# Substitutions in a nanobody against a Bacillales thioredoxin

The target is the thiol reductase thioredoxin from Bacillales.

Target sequence: MTTSTRIESRDSFKETIQTETPVAVEFSAGWCPDCRRLDMFMDDVLNHFDNLPLHKVDTEQLPDITSEQEVMGIPSILVFQNGEKIGHLHSADAKTPDQVSEFFSKYY

Starting nanobody, numbered sequentially: EVQLLESGGGEVQPGGSLRLSCAASGFTYEILMSSWYRQAPGKQREWVSVIASGGSTSYAESVKGRFTISRDNAKNTLYLQMSSLRAEDTAVYYCAKFVKDSGGNFQAYWGQGTLVTVKP

All structures and effects here are computed: a prediction, not an assay, decides each outcome.

## K100R

The K100R variant's predicted interaction keeps about the strength of the starting design, which remains the incumbent. In CDR3, arginine lies against target Trp31 just as lysine does, suggesting that either long, cationic side chain suits the indole ring. Elsewhere, binder Val50 gains contact with target Pro63, while binder Trp47 loses its hydrogen bond to target Ser67.

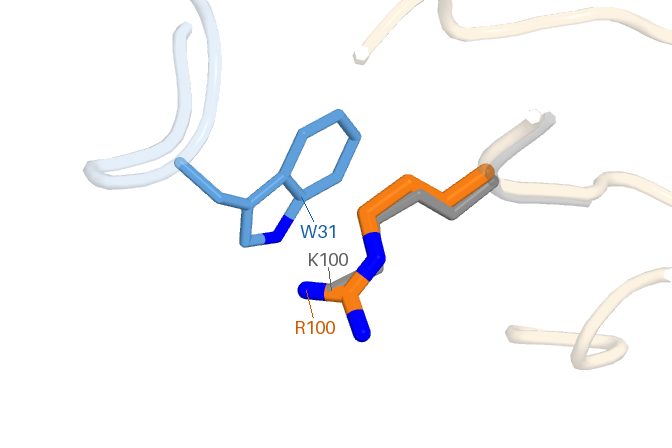
K100R beside target Trp31, with the old side chain gray, the new one orange and the target blue. Here and below, any dashes link polar atoms that lie close in one sampled model; the description keeps to bonds found in a majority of the models.

## L32Y, V50A, G103Q and G104V

The predicted affinity of this variant trails the incumbent's by a wide margin. In the incumbent, Leu32 meets target Trp31, Val50 meets target Asp64 and Ser67, and both glycines graze target Pro33. The variant cannot be placed reliably, so its contacts are unknown and no single substitution takes the blame.

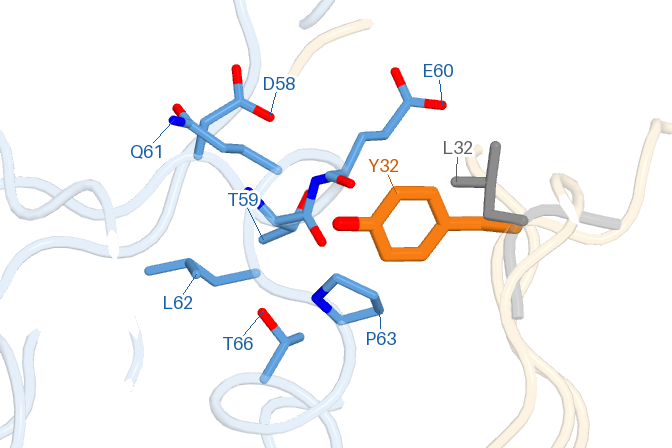
L32Y overlaid on the incumbent's pose, near target Thr59, Glu60 and Pro63.

## M33E, K100V, F106L and Q107W

The computed result is much weaker binding, with no trustworthy binding geometry. Binder Met33 had covered target Pro63 and Thr66, and binder Phe106 had spanned target Trp31, Met72, Gly73 and Ile74. Putting a charge against proline and shortening the side chains beside Trp31 could both hurt, but the effects cannot be separated.

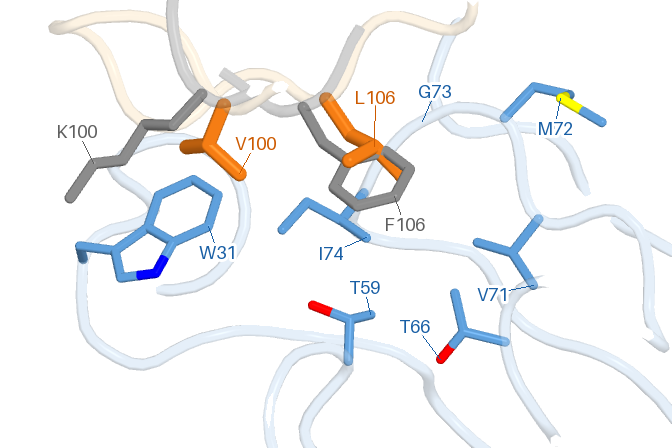
F106L and K100V overlaid on the incumbent's pose, near target Trp31, Met72 and Ile74.

## F106Y

Once F106Y is made, the modelled interaction is weakened. Tyrosine touches the same target residues as phenylalanine: Trp31, Met72, Gly73 and Ile74. The contacts therefore don't explain the loss, though the added hydroxyl may be costly to bury in this largely nonpolar patch.

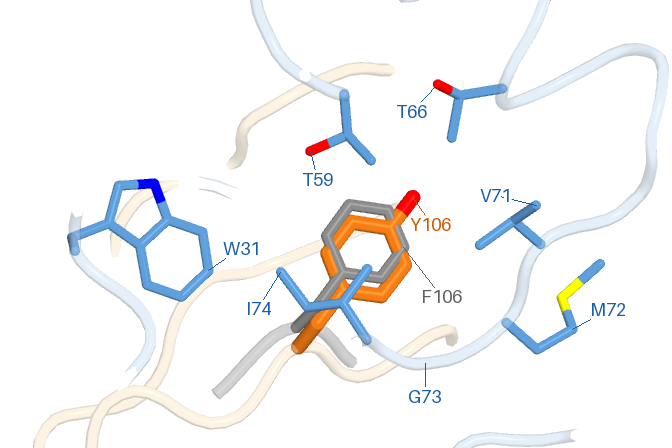
F106Y among target Trp31, Met72, Gly73 and Ile74.

## A52V

The A52V variant is predicted to bind worse. Both side chains at this CDR2 position rest against target Pro63. Valine finds no new partner, and its branched shape may fit poorly where a methyl group suffices.

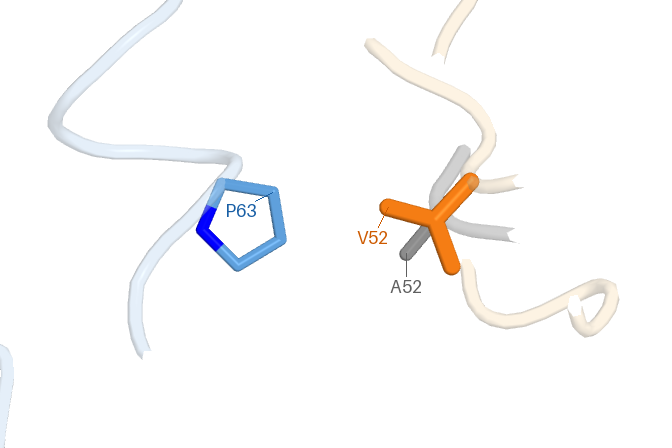
A52V next to target Pro63.

## G104P and F106V

In silico, this pair should lower affinity sharply, and no dependable complex emerges. Binder Gly104 had skimmed target Trp31, Cys32 and Pro33. Proline could distort CDR3 there, while valine may be too short to replace Phe106 against target Met72 through Ile74.

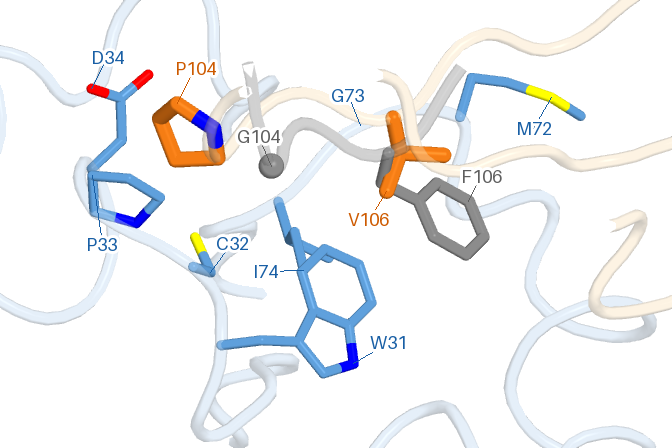
F106V and G104P overlaid on the incumbent's pose, near target Trp31, Pro33 and Met72.

## F98Y and N105A

This variant's modelled interaction loses strength against the incumbent. Binder Phe98 sits firmly against target Met72, whereas Tyr98 only brushes target Ser67, Val71 and Met72. Binder position 105, already peripheral, loses its faint contact with target Asp34. Looser packing at Met72 is a plausible cause, even though binder Glu30 no longer sits close to the like charge of target Glu60.

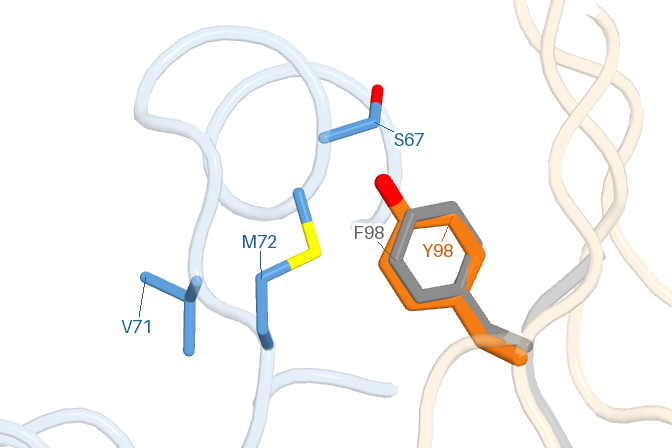
F98Y near target Ser67, Val71 and Met72.

## M33L

The predicted affinity conferred by M33L trails that of the incumbent. This CDR1 residue contacts target Pro63 and Thr66 either way, so the partners offer no explanation. Leucine has less reach than methionine and may cover them less well.

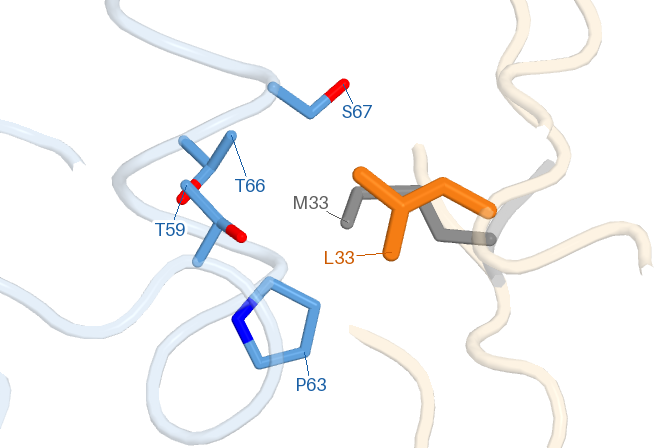
M33L facing target Pro63 and Thr66.

## M33F

For M33F, the computed result is tighter binding, and this variant becomes the incumbent. The target partners remain Pro63 and Thr66, but a flat aromatic face probably suits the proline ring better than methionine or leucine does. Nearby, binder Val50 gains contact with Pro63 as binder Ala52 loses it.

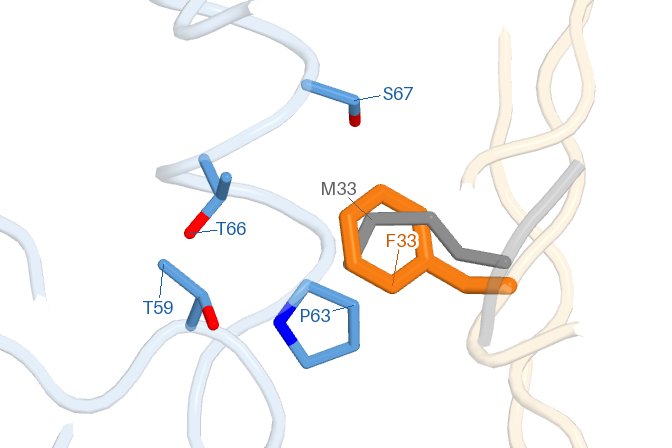
M33F facing target Pro63 and Thr66.

## K100R and G104N

Once these substitutions are made, the predicted interaction is strengthened, and both carry forward. Binder Arg100 stays on target Trp31, while binder Asn104 settles against target Trp31 and Pro33, which glycine only grazed. Binder Phe106 also reaches target Thr59. Since K100R alone was neutral earlier, G104N is the likelier contributor, although it is never tested by itself.

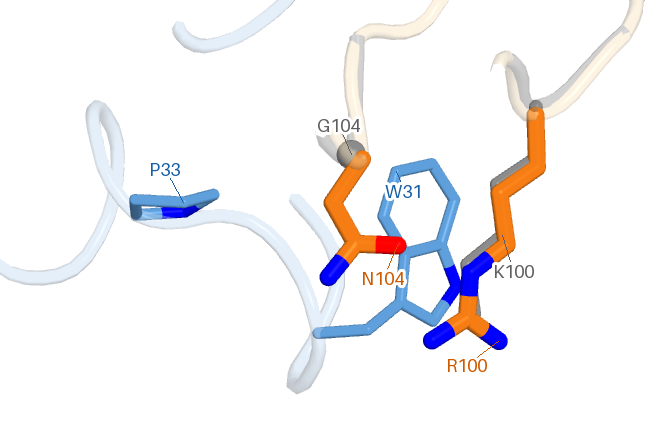
G104N and K100R beside target Trp31 and Pro33.

## F98M, R100K, N104Y and Q107G

This variant is expected to bind worse than the incumbent. Each substituted position keeps its target partners: Met72 for 98, Trp31 for 100, Trp31 and Pro33 for 104, and marginally Met72 for 107. Binder Tyr37 and Trp47 gain hydrogen bonds to target Ser67, but binder Val50 and Phe106 lose target Pro63 and Thr59, respectively. These mixed changes point to no clear cause.

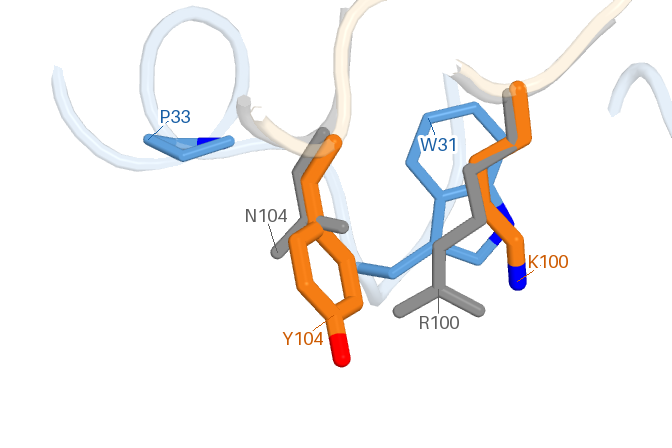
N104Y and R100K beside target Trp31 and Pro33.

## S35N, F98Q, N105Q and F106M

In silico, this set should raise affinity, and it becomes the incumbent. Binder Gln98 keeps contact with target Met72 and adds a hydrogen bond to the backbone of target Val71. Binder Asn35 preserves the hydrogen bond to target Ser67, and Gln105 stays peripheral. Binder Met106 holds target Met72, Gly73 and Ile74 but gives up Trp31 and Thr59, while binder Phe33 shifts from target Thr66 toward Thr59 and Glu60.

An amide that both packs and satisfies a backbone polar group is an attractive explanation, but the credit belongs to the whole set.

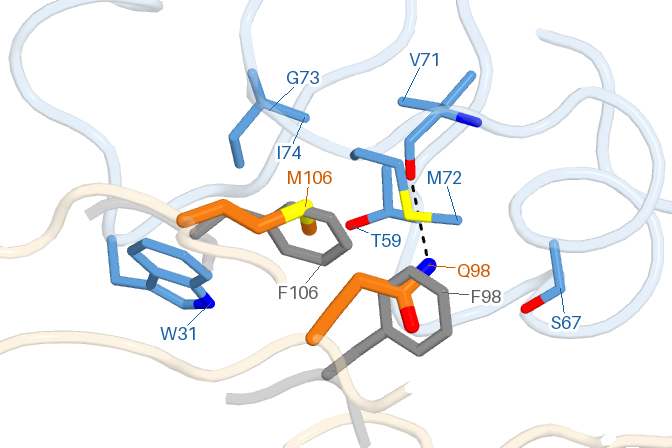
F106M and F98Q near target Val71, Met72, Gly73 and Ile74.

## N35S, Q98M, R100K and M106L

The predicted interaction loses strength against the incumbent. Binder Ser35 makes no hydrogen bond to target Ser67 here, and binder Met98 keeps target Met72 but drops the bond to Val71. Binder Leu106 loses target Met72, while Lys100 stays on target Trp31. Lost hydrogen bonds and reduced packing may both contribute.

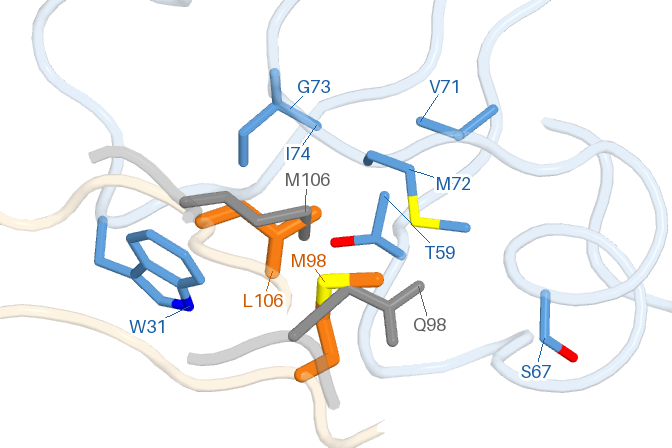
M106L and Q98M near target Val71, Met72, Gly73 and Ile74.

## F33L and M106H

The computed affinity of this pair falls below the incumbent's. Binder Leu33 keeps target Pro63 but trades Thr59 and Glu60 for Thr66. Binder His106 retains target Gly73 and Ile74 but loses Met72. The result fits the earlier setbacks with leucine at 33 and a more polar ring at 106.

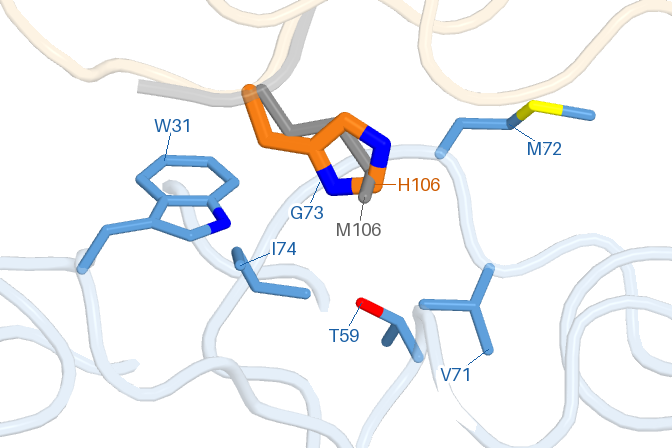
M106H near target Met72, Gly73 and Ile74.

## F33V and R100S

Computed binding is far weaker for this variant. Where binder Phe33 covers target Thr59, Glu60 and Pro63, valine scarcely reaches Pro63 and Ser67. Binder Ser100 still touches target Trp31, and binder Ser58 gains a hydrogen bond to target Asp64. Lost packing at 33 is the most visible problem, though shortening residue 100 may add to it.

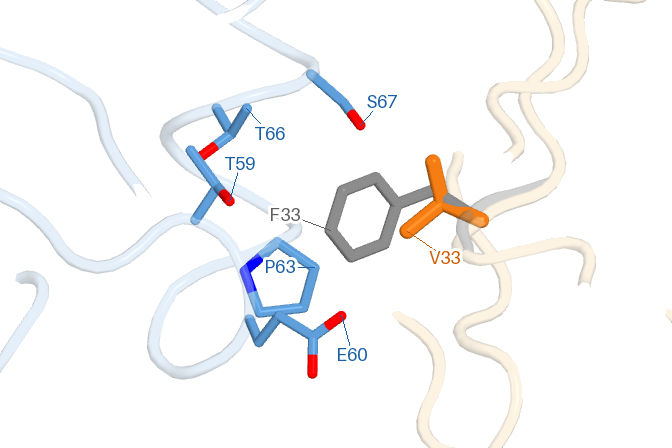
F33V facing target Thr59, Glu60, Pro63 and Ser67.

## N35P and R100L

Once N35P and R100L are made, the modelled interaction is severely undermined. Binder Pro35 touches target Ser67 but cannot supply asparagine's hydrogen bond, and it may disturb the binder's backbone. Binder Phe33 slides from target Thr59 and Glu60 toward Thr66 and Ser67. Binder Leu100 keeps target Trp31, so its share of the loss is unclear.

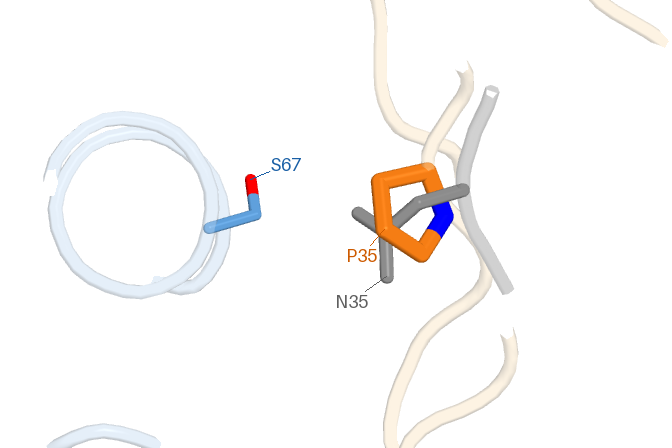
N35P next to target Ser67.

## The final design and what this target wants

The best design is the S35N, F98Q, N105Q and F106M variant, which also inherits M33F, K100R and G104N. It is predicted to bind far better than the starting nanobody, with a confidently modelled interface.

Final sequence: EVQLLESGGGEVQPGGSLRLSCAASGFTYEILFSNWYRQAPGKQREWVSVIASGGSTSYAESVKGRFTISRDNAKNTLYLQMSSLRAEDTAVYYCAKQVRDSGNQMQAYWGQGTLVTVKP

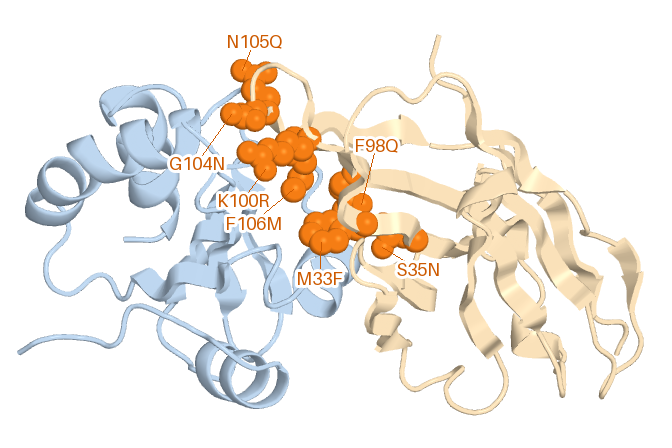
The final complex, with the target pale blue, the binder pale orange and the substituted side chains as orange spheres.

The predictions favor phenylalanine at binder position 33 against target Pro63, the only gain traced to a single substitution. They also favor a hydrogen-bonding residue at 35 for target Ser67 and a small one at 52. In CDR3, the preferred combination is glutamine at 98 for the target's Val71 backbone, a long cationic residue at 100 on target Trp31, asparagine at 104 by target Pro33, and methionine at 106 across target Met72 through Ile74. Those CDR3 preferences rest mostly on grouped substitutions.

The framework also carries the modelled interface, though it is never varied: binder Tyr37 bonds to the backbone of target Ser67, Arg45 forms a salt bridge with target Glu70, Trp47 covers the target helix around Asp64, and Trp110 meets target Met72.

The predictions argue against leucine at 33, valine at 52 and tyrosine at 106. Less directly, they disfavor short or charged residues at 33, branched or polar ones at 106, and proline at 35 or 104.